Interviewer: The target is an anti-sigma factor from Actinomycetes: MGDPQATNGDLVELSVPASSAYLAVLRTTSAGLGARLGLTLDDIEDLRIAVDEACAMLLPIAQANAHLNCRFQLHDDALEVIVSVAAARTELPARDSFAWTVLSALAGEVYSSIDNGRVTITLRKNRG

The starting binder is a nanobody, numbered sequentially along its chain: QVQLQESGGGLVQAGGSLRLSCAASGRIDRFISFGWYRQAPGKERELVATIFRGGRTAYADSVRGRFTIARDNAKNTVYLQMNSLNPEDTAVYYCNAGDWSGGESERPHYWGQGTQVTVSS

Here is the predicted structure of the unmutated complex.
């Protein structure tokens, strides 16, 4: 049994101001890394939408002048997208809301966490 | 600007079927999502079904297996086939289309005016 982080998984990390003006950067990076992983065009589009939705959930709760930190962890058969922000409020939409329904439909595996005022949403898109 | 026009609502008996249509005034292949929400009296608006540009669909748990969403880009129309209707499906159904933000906008961006669906026992 191997540790997924012990060998050769590439990591790309971005920090952008927590503003809708910069979401296109995250969407474009997601598409480029999805293409590198060999996702289909439809899966890449789904990933872009999921990243956009995850960011849309974080922007309203972000502290003033906060940054969205996004870590893109490449695995052999998946792209993991980890978006976080220093939050002024740690309240996310209810897990049965349309936002979570959308994320689950598009990404498949979705997780969230709150730690020391930082809210994180993790998406894992598997190459089928 | 895009206008959305719903049709197909009405009164139906429990166990019956209806097909809703949502026609857009412009091209729908630009939208990243297209679908339906509903709002029953005294309740918040909730997702019913949506179809994404890539073809994946999302359904509320309460309608999964009974409702089917389909998209016809040539007609700029999205359909909702509603089978095995029950009184809990009674609501105003709204068509919705989401776009990429033009840098500033959040989704969803466009809503229809709604069509009433009433299911009697």

What does the site look like?

Designer: It is mostly helical. The target offers an acidic stretch of Asp42, Asp43, Glu45, Asp46, Asp52 and Glu53, a hydrophobic patch of Ile49, Phe98, Val102 and Leu106, and a flank with Ser20, Arg27 and Arg48. All the structures here are computed, as is every verdict on whether binding rises, falls or holds.

Interviewer: The starting design is our baseline. What does G103L do in CDR3?

Designer: Predicted affinity is about the same. The backbone hydrogen bond from Gly103 to target Ser20 goes, and leucine only grazes target Ala24, Arg27 and Thr28. Binder Glu104 gains a backbone bond to Arg27 while binder Trp100 loses contact with target Asp52, so gains and losses may cancel.

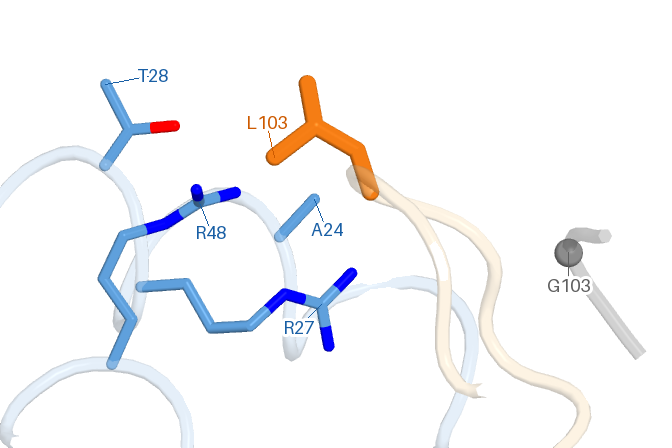
G103L near target Ala24, Arg27, Thr28 and Arg48, with the old side chain gray, the new one orange and target residues blue. Each close-up shows one of several predicted models, with close polar atoms joined by dashes; the description keeps to bonds found in a majority of the models.

Interviewer: And R107E, in the same loop?

Designer: The modelled interface deteriorates. Arg107 forms salt bridges with target Asp52 and Glu53, and the mutant has no reliable pose. Glutamate presumably turns that attraction into repulsion.

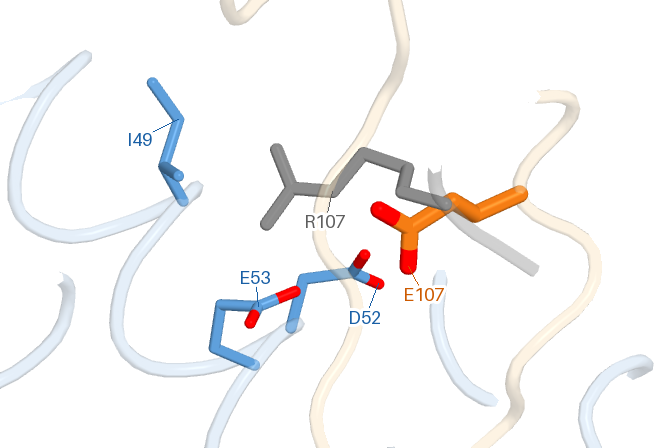
R107E laid onto the earlier pose, beside target Ile49, Asp52 and Glu53.

Interviewer: What about G103I?

Designer: It leaves predicted affinity essentially unchanged. Isoleucine gives up the backbone bond to target Ser20 and merely brushes that residue, while binder Arg53 comes near the like-charged target Arg48. Neither hydrophobic side chain at 103 seems to find much to grip, and glycine stays.

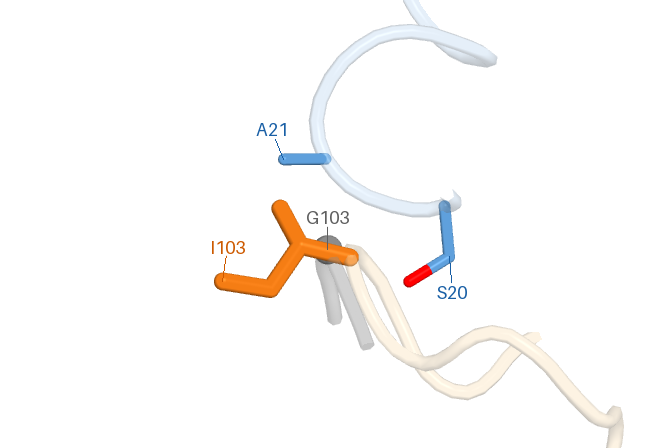
G103I beside target Ser20 and Ala21.

Interviewer: How does F52L fare in CDR2?

Designer: Predicted affinity is lower. Phe52 lies against target Ile49, Val102 and Leu106, and with leucine the binder cannot be placed with confidence. A smaller aliphatic group probably covers less of this patch than the ring does.

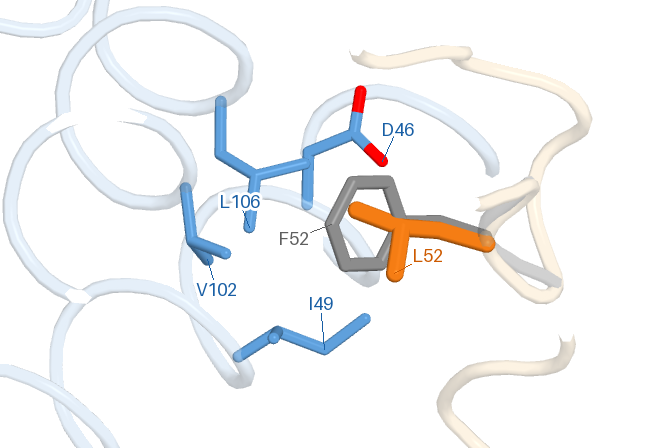
F52L laid onto the earlier pose, with target Asp46, Ile49, Val102 and Leu106.

Interviewer: Nearby, what happens with G54F?

Designer: The modelled interface deteriorates. Gly54 sits just within reach of target Asp42, Glu45 and Asp46. The mutant's pose is uncertain, but a large nonpolar ring would plausibly crowd those carboxylates and shield them from water.

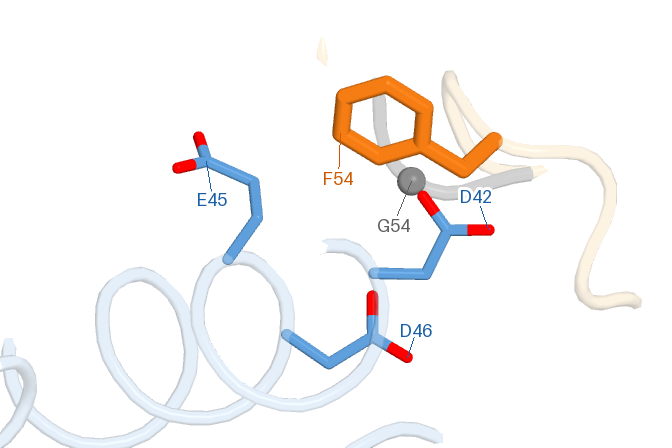
G54F with target Asp42, Glu45 and Asp46.

Interviewer: And R53E, between those positions?

Designer: Predicted affinity is far lower. Binder Arg53 rests against target Glu45 and forms a salt bridge with it. Glutamate yields no dependable pose, likely because it brings negative charge to an already acidic surface.

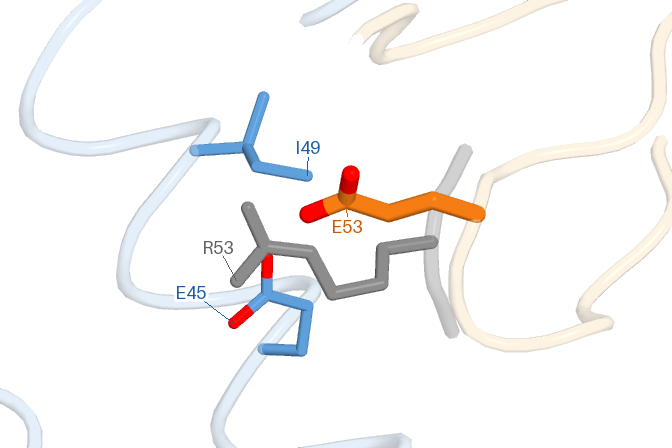
R53E with target Glu45 and Ile49.

Interviewer: Back in CDR3, what does P108Q do?

Designer: The modelled interface improves, and this mutant becomes the baseline. Neither proline nor glutamine keeps steady contact with the target. Elsewhere, binder Trp100 gains a hydrogen bond to target Glu45, and binder Glu104 a backbone bond to target Arg27. Proline restricts the backbone, so replacing it may let the loop settle differently.

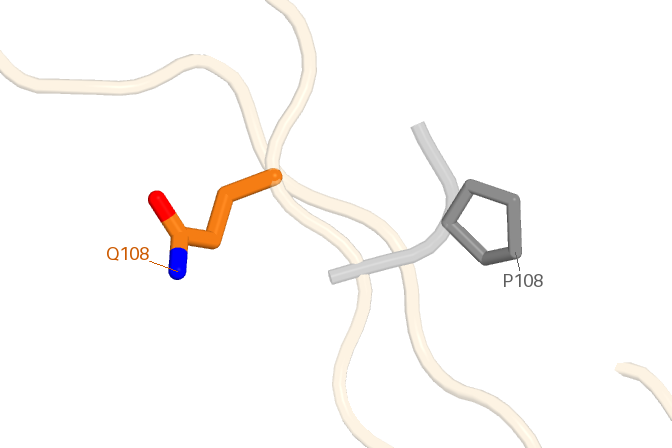
P108Q, with no target residue close enough to be drawn.

Interviewer: What about S105G on top of that?

Designer: Predicted affinity is much higher, and the substitution joins the baseline. Serine and glycine both make a backbone hydrogen bond to target Arg27, and binder Arg53 actually loses its packing against target Glu45, so the contacts don't explain the gain. Glycine may allow a backbone shape that is awkward for serine.

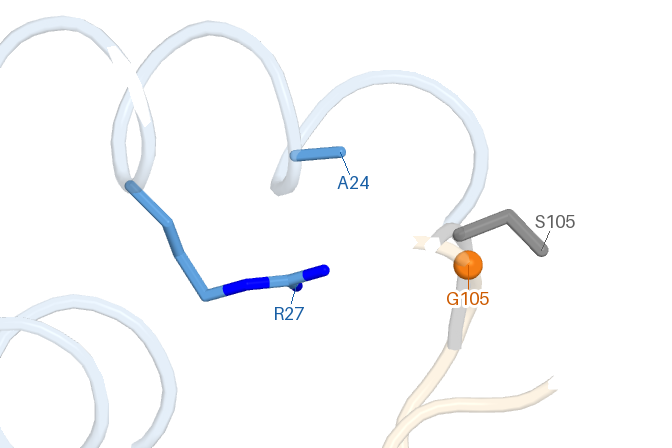
S105G beside target Ala24 and Arg27.

Interviewer: Does S33Q, in CDR1, make a difference?

Designer: Predicted affinity holds about level. Neither serine nor the longer glutamine engages the target steadily, so the extra reach appears to go unused. The baseline keeps serine.

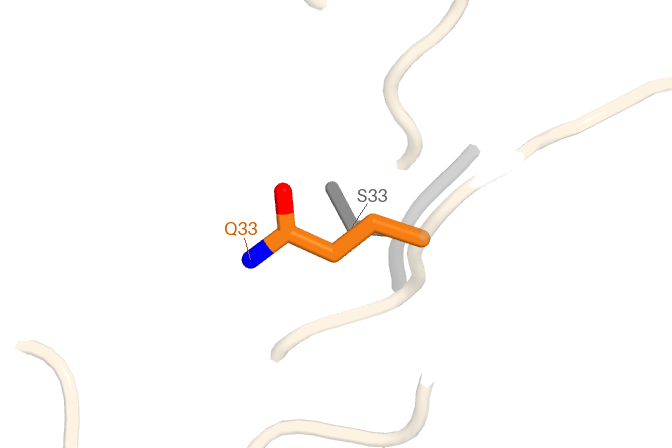
S33Q, with no target residue near enough to be shown.

Interviewer: How about F52I?

Designer: The modelled interface deteriorates sharply. In place of the ring's contacts with target Ile49, Val102 and Leu106, there is no trustworthy pose. Isoleucine is hydrophobic too, which suggests that size and shape matter here as well.

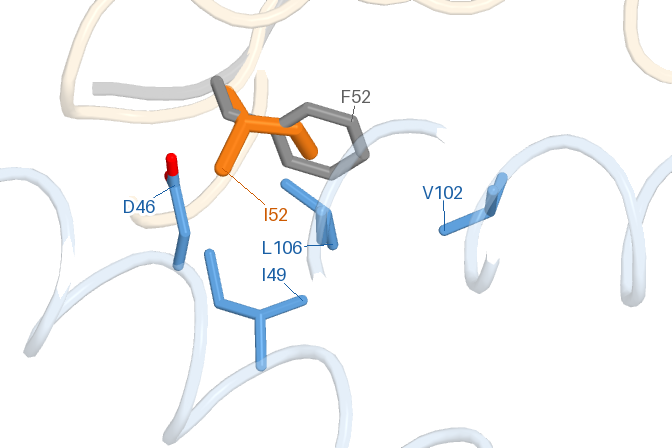
F52I laid onto the earlier pose, with target Asp46, Ile49, Val102 and Leu106.

Interviewer: What comes of R56G in CDR2?

Designer: There is little change in predicted affinity, and arginine stays. Glycine loses the salt bridges to target Asp43 and Asp46 and the contact with target Leu106, only skimming target Ala105. Binder Glu106 also lets go of target Ser20. In possible compensation, the like-charge encounter with target Lys125 disappears, binder Phe52 reaches Ala105, and binder Arg53 gains packing and a salt bridge with target Asp42.

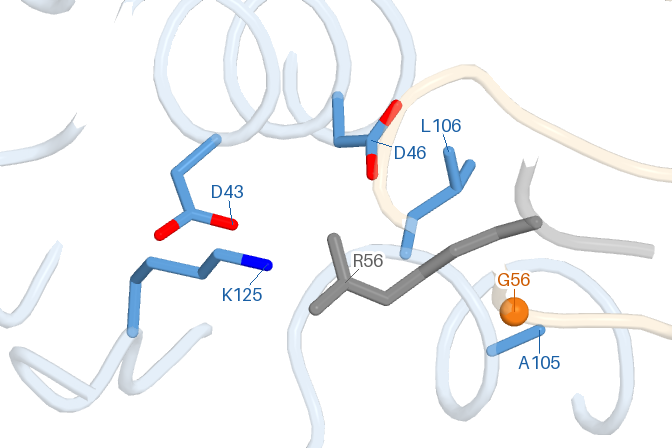
R56G with target Asp43, Asp46, Ala105, Leu106 and Lys125.

Interviewer: And W100E in CDR3?

Designer: Predicted affinity is much lower. Tryptophan nestles against target Arg27, Arg48, Ile49 and Asp52, whereas glutamate loses that packing and sits near the like-charged target Glu45. Binder Glu104 also loses its backbone bond to Arg27 and its salt bridge with Arg48, and binder Glu106 its hydrogen bond to target Ser20. The broad indole ring appears to anchor the loop.

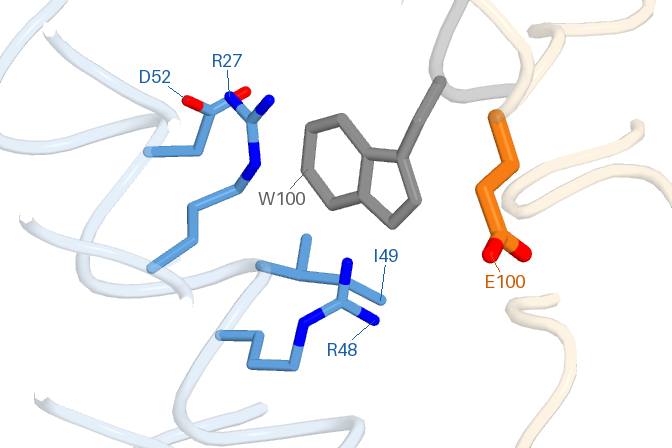
W100E with target Arg27, Arg48, Ile49 and Asp52.

Interviewer: What does I32S do in CDR1?

Designer: The modelled interface deteriorates badly. Serine still touches target Ile49, as isoleucine does, and adds a hydrogen bond to target Glu45. Binder Trp100 gains one to target Asp52 but slips off target Arg27, and binder Ala58 leaves target Phe98 and Val102. The new polar bonds apparently cannot replace hydrophobic bulk that helps seat the binder.

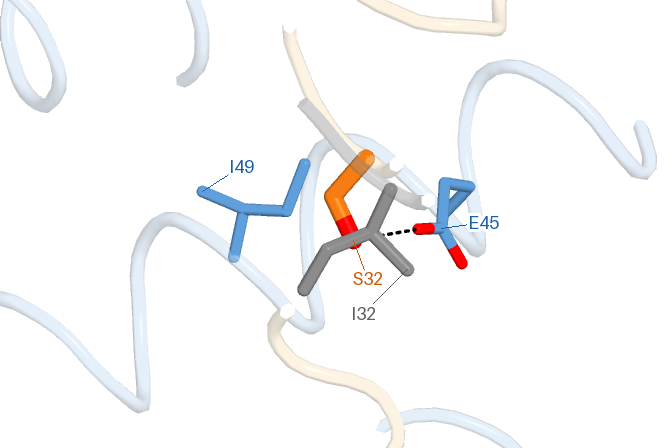
I32S with target Glu45 and Ile49.

Interviewer: Returning to CDR2, what about G54A?

Designer: Predicted affinity is higher, so alanine enters the baseline. Where glycine hardly reaches target Asp42 and Asp46, alanine fits against Asp42, and binder Arg53 regains its packing with target Glu45. Given the phenylalanine result, there seems to be room for a methyl group but not a ring.

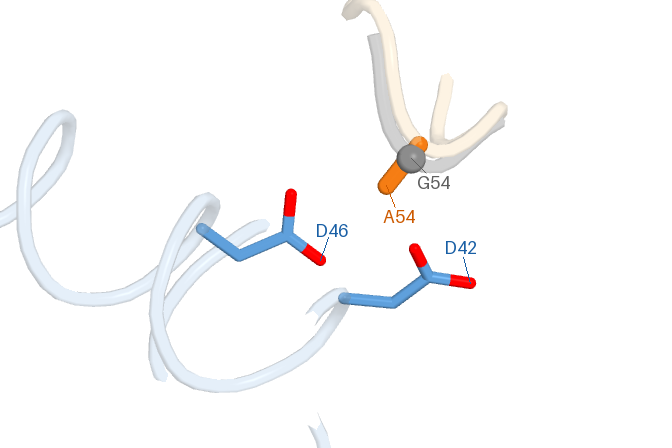
G54A beside target Asp42 and Asp46.

Interviewer: How does R107K compare?

Designer: The modelled interface holds steady, and arginine is kept. Lysine retains the salt bridge to target Glu53, though not the one to target Asp52. Set beside the glutamate mutant, this suggests that positive charge matters more than the group carrying it.

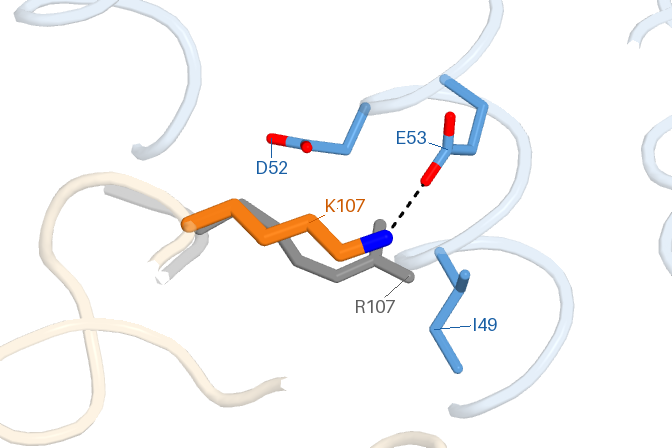
R107K with target Ile49, Asp52 and Glu53.

Interviewer: What happens with G105S?

Designer: Predicted affinity is far lower. Glycine's backbone bond to target Arg27 is lost, and the restored serine makes only glancing contact with target Ser20, Ala21 and Arg27. Serine does make that bond in an earlier design, so the preference for glycine may lie more in loop geometry than in the bond itself.

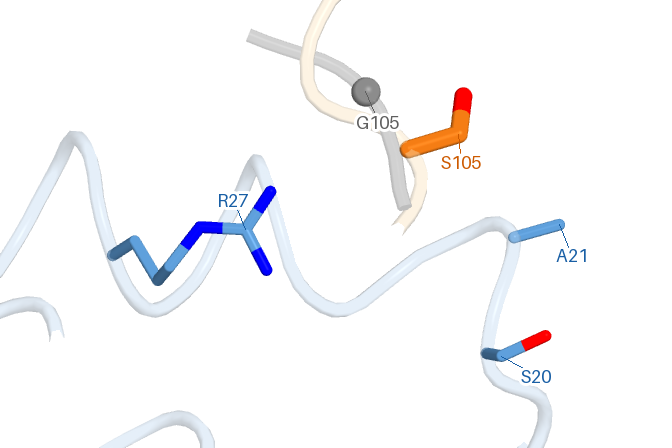
G105S with target Ser20, Ala21 and Arg27.

Interviewer: And R56K?

Designer: Predicted affinity hardly moves, leaving the baseline as it is. Lysine keeps the salt bridge to target Asp46 and remains near target Lys125, but loses the bridge to target Asp43 and the packing against Asp46. Since glycine is tolerated too, this side chain seems to add little on balance.

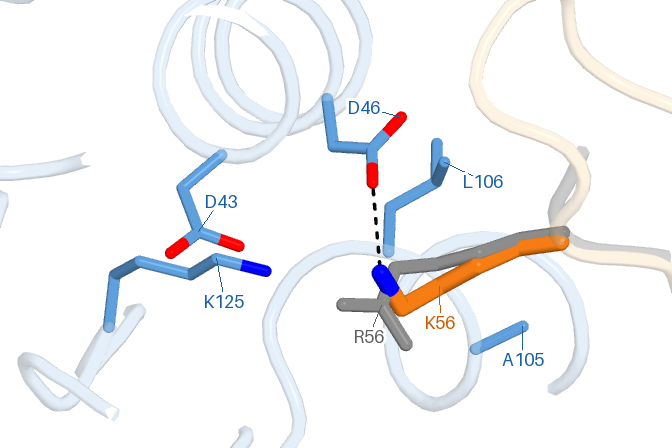
R56K with target Asp43, Asp46, Ala105, Leu106 and Lys125.

Interviewer: What does F52L do on the present baseline?

Designer: The modelled interface deteriorates severely. This time there is a pose to inspect, in which leucine keeps contact with target Leu106 but loses target Ile49 and Val102. That supports the idea that the ring is needed to span the patch.

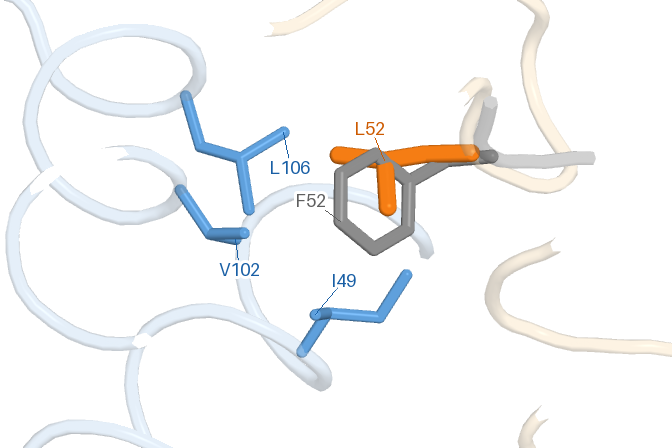
F52L with target Ile49, Val102 and Leu106.

Interviewer: Which design comes out best overall?

Designer: The one carrying G54A+S105G+P108Q, with a confidently modelled interface and far higher predicted affinity than the start. Its sequence is: QVQLQESGGGLVQAGGSLRLSCAASGRIDRFISFGWYRQAPGKERELVATIFRAGRTAYADSVRGRFTIARDNAKNTVYLQMNSLNPEDTAVYYCNAGDWSGGEGERQHYWGQGTQVTVSS

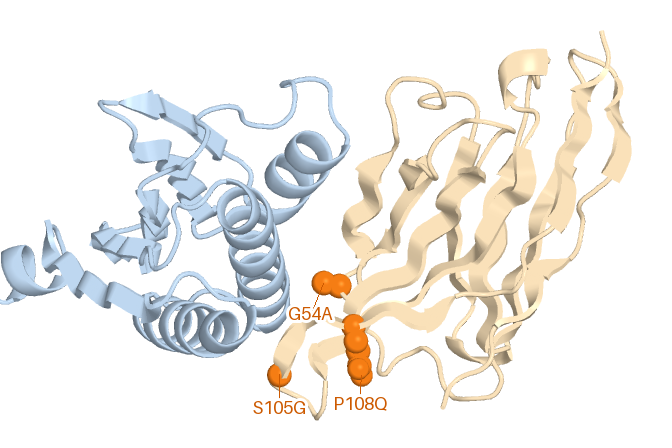
The final complex, with the target pale blue, the binder pale orange and the side chains that differ from the start as orange spheres.

Interviewer: So what does this target want from a binder?

Designer: The predictions favor hydrophobic bulk around target Ile49, supplied by binder Ile32, the ring of Phe52 and the indole of Trp100. Binder Leu47, Thr50, Ala58 and Ala60 extend that cover over target Phe98 and Val102, though they are not varied here. The acidic stretch suits positive charge, with binder Arg53 facing target Glu45 and arginine or lysine at binder position 107 facing target Glu53.

Small residues are favored at binder positions 54 and 105, alanine against target Asp42 and glycine beside target Arg27, and glutamine is preferred to proline at 108. Binder positions 33, 56 and 103 tolerate the substitutions tried. In the binder, the predictions argue against glutamate at 53, 100 or 107, a large ring at 54, serine at 32 or 105, and an aliphatic stand-in for Phe52.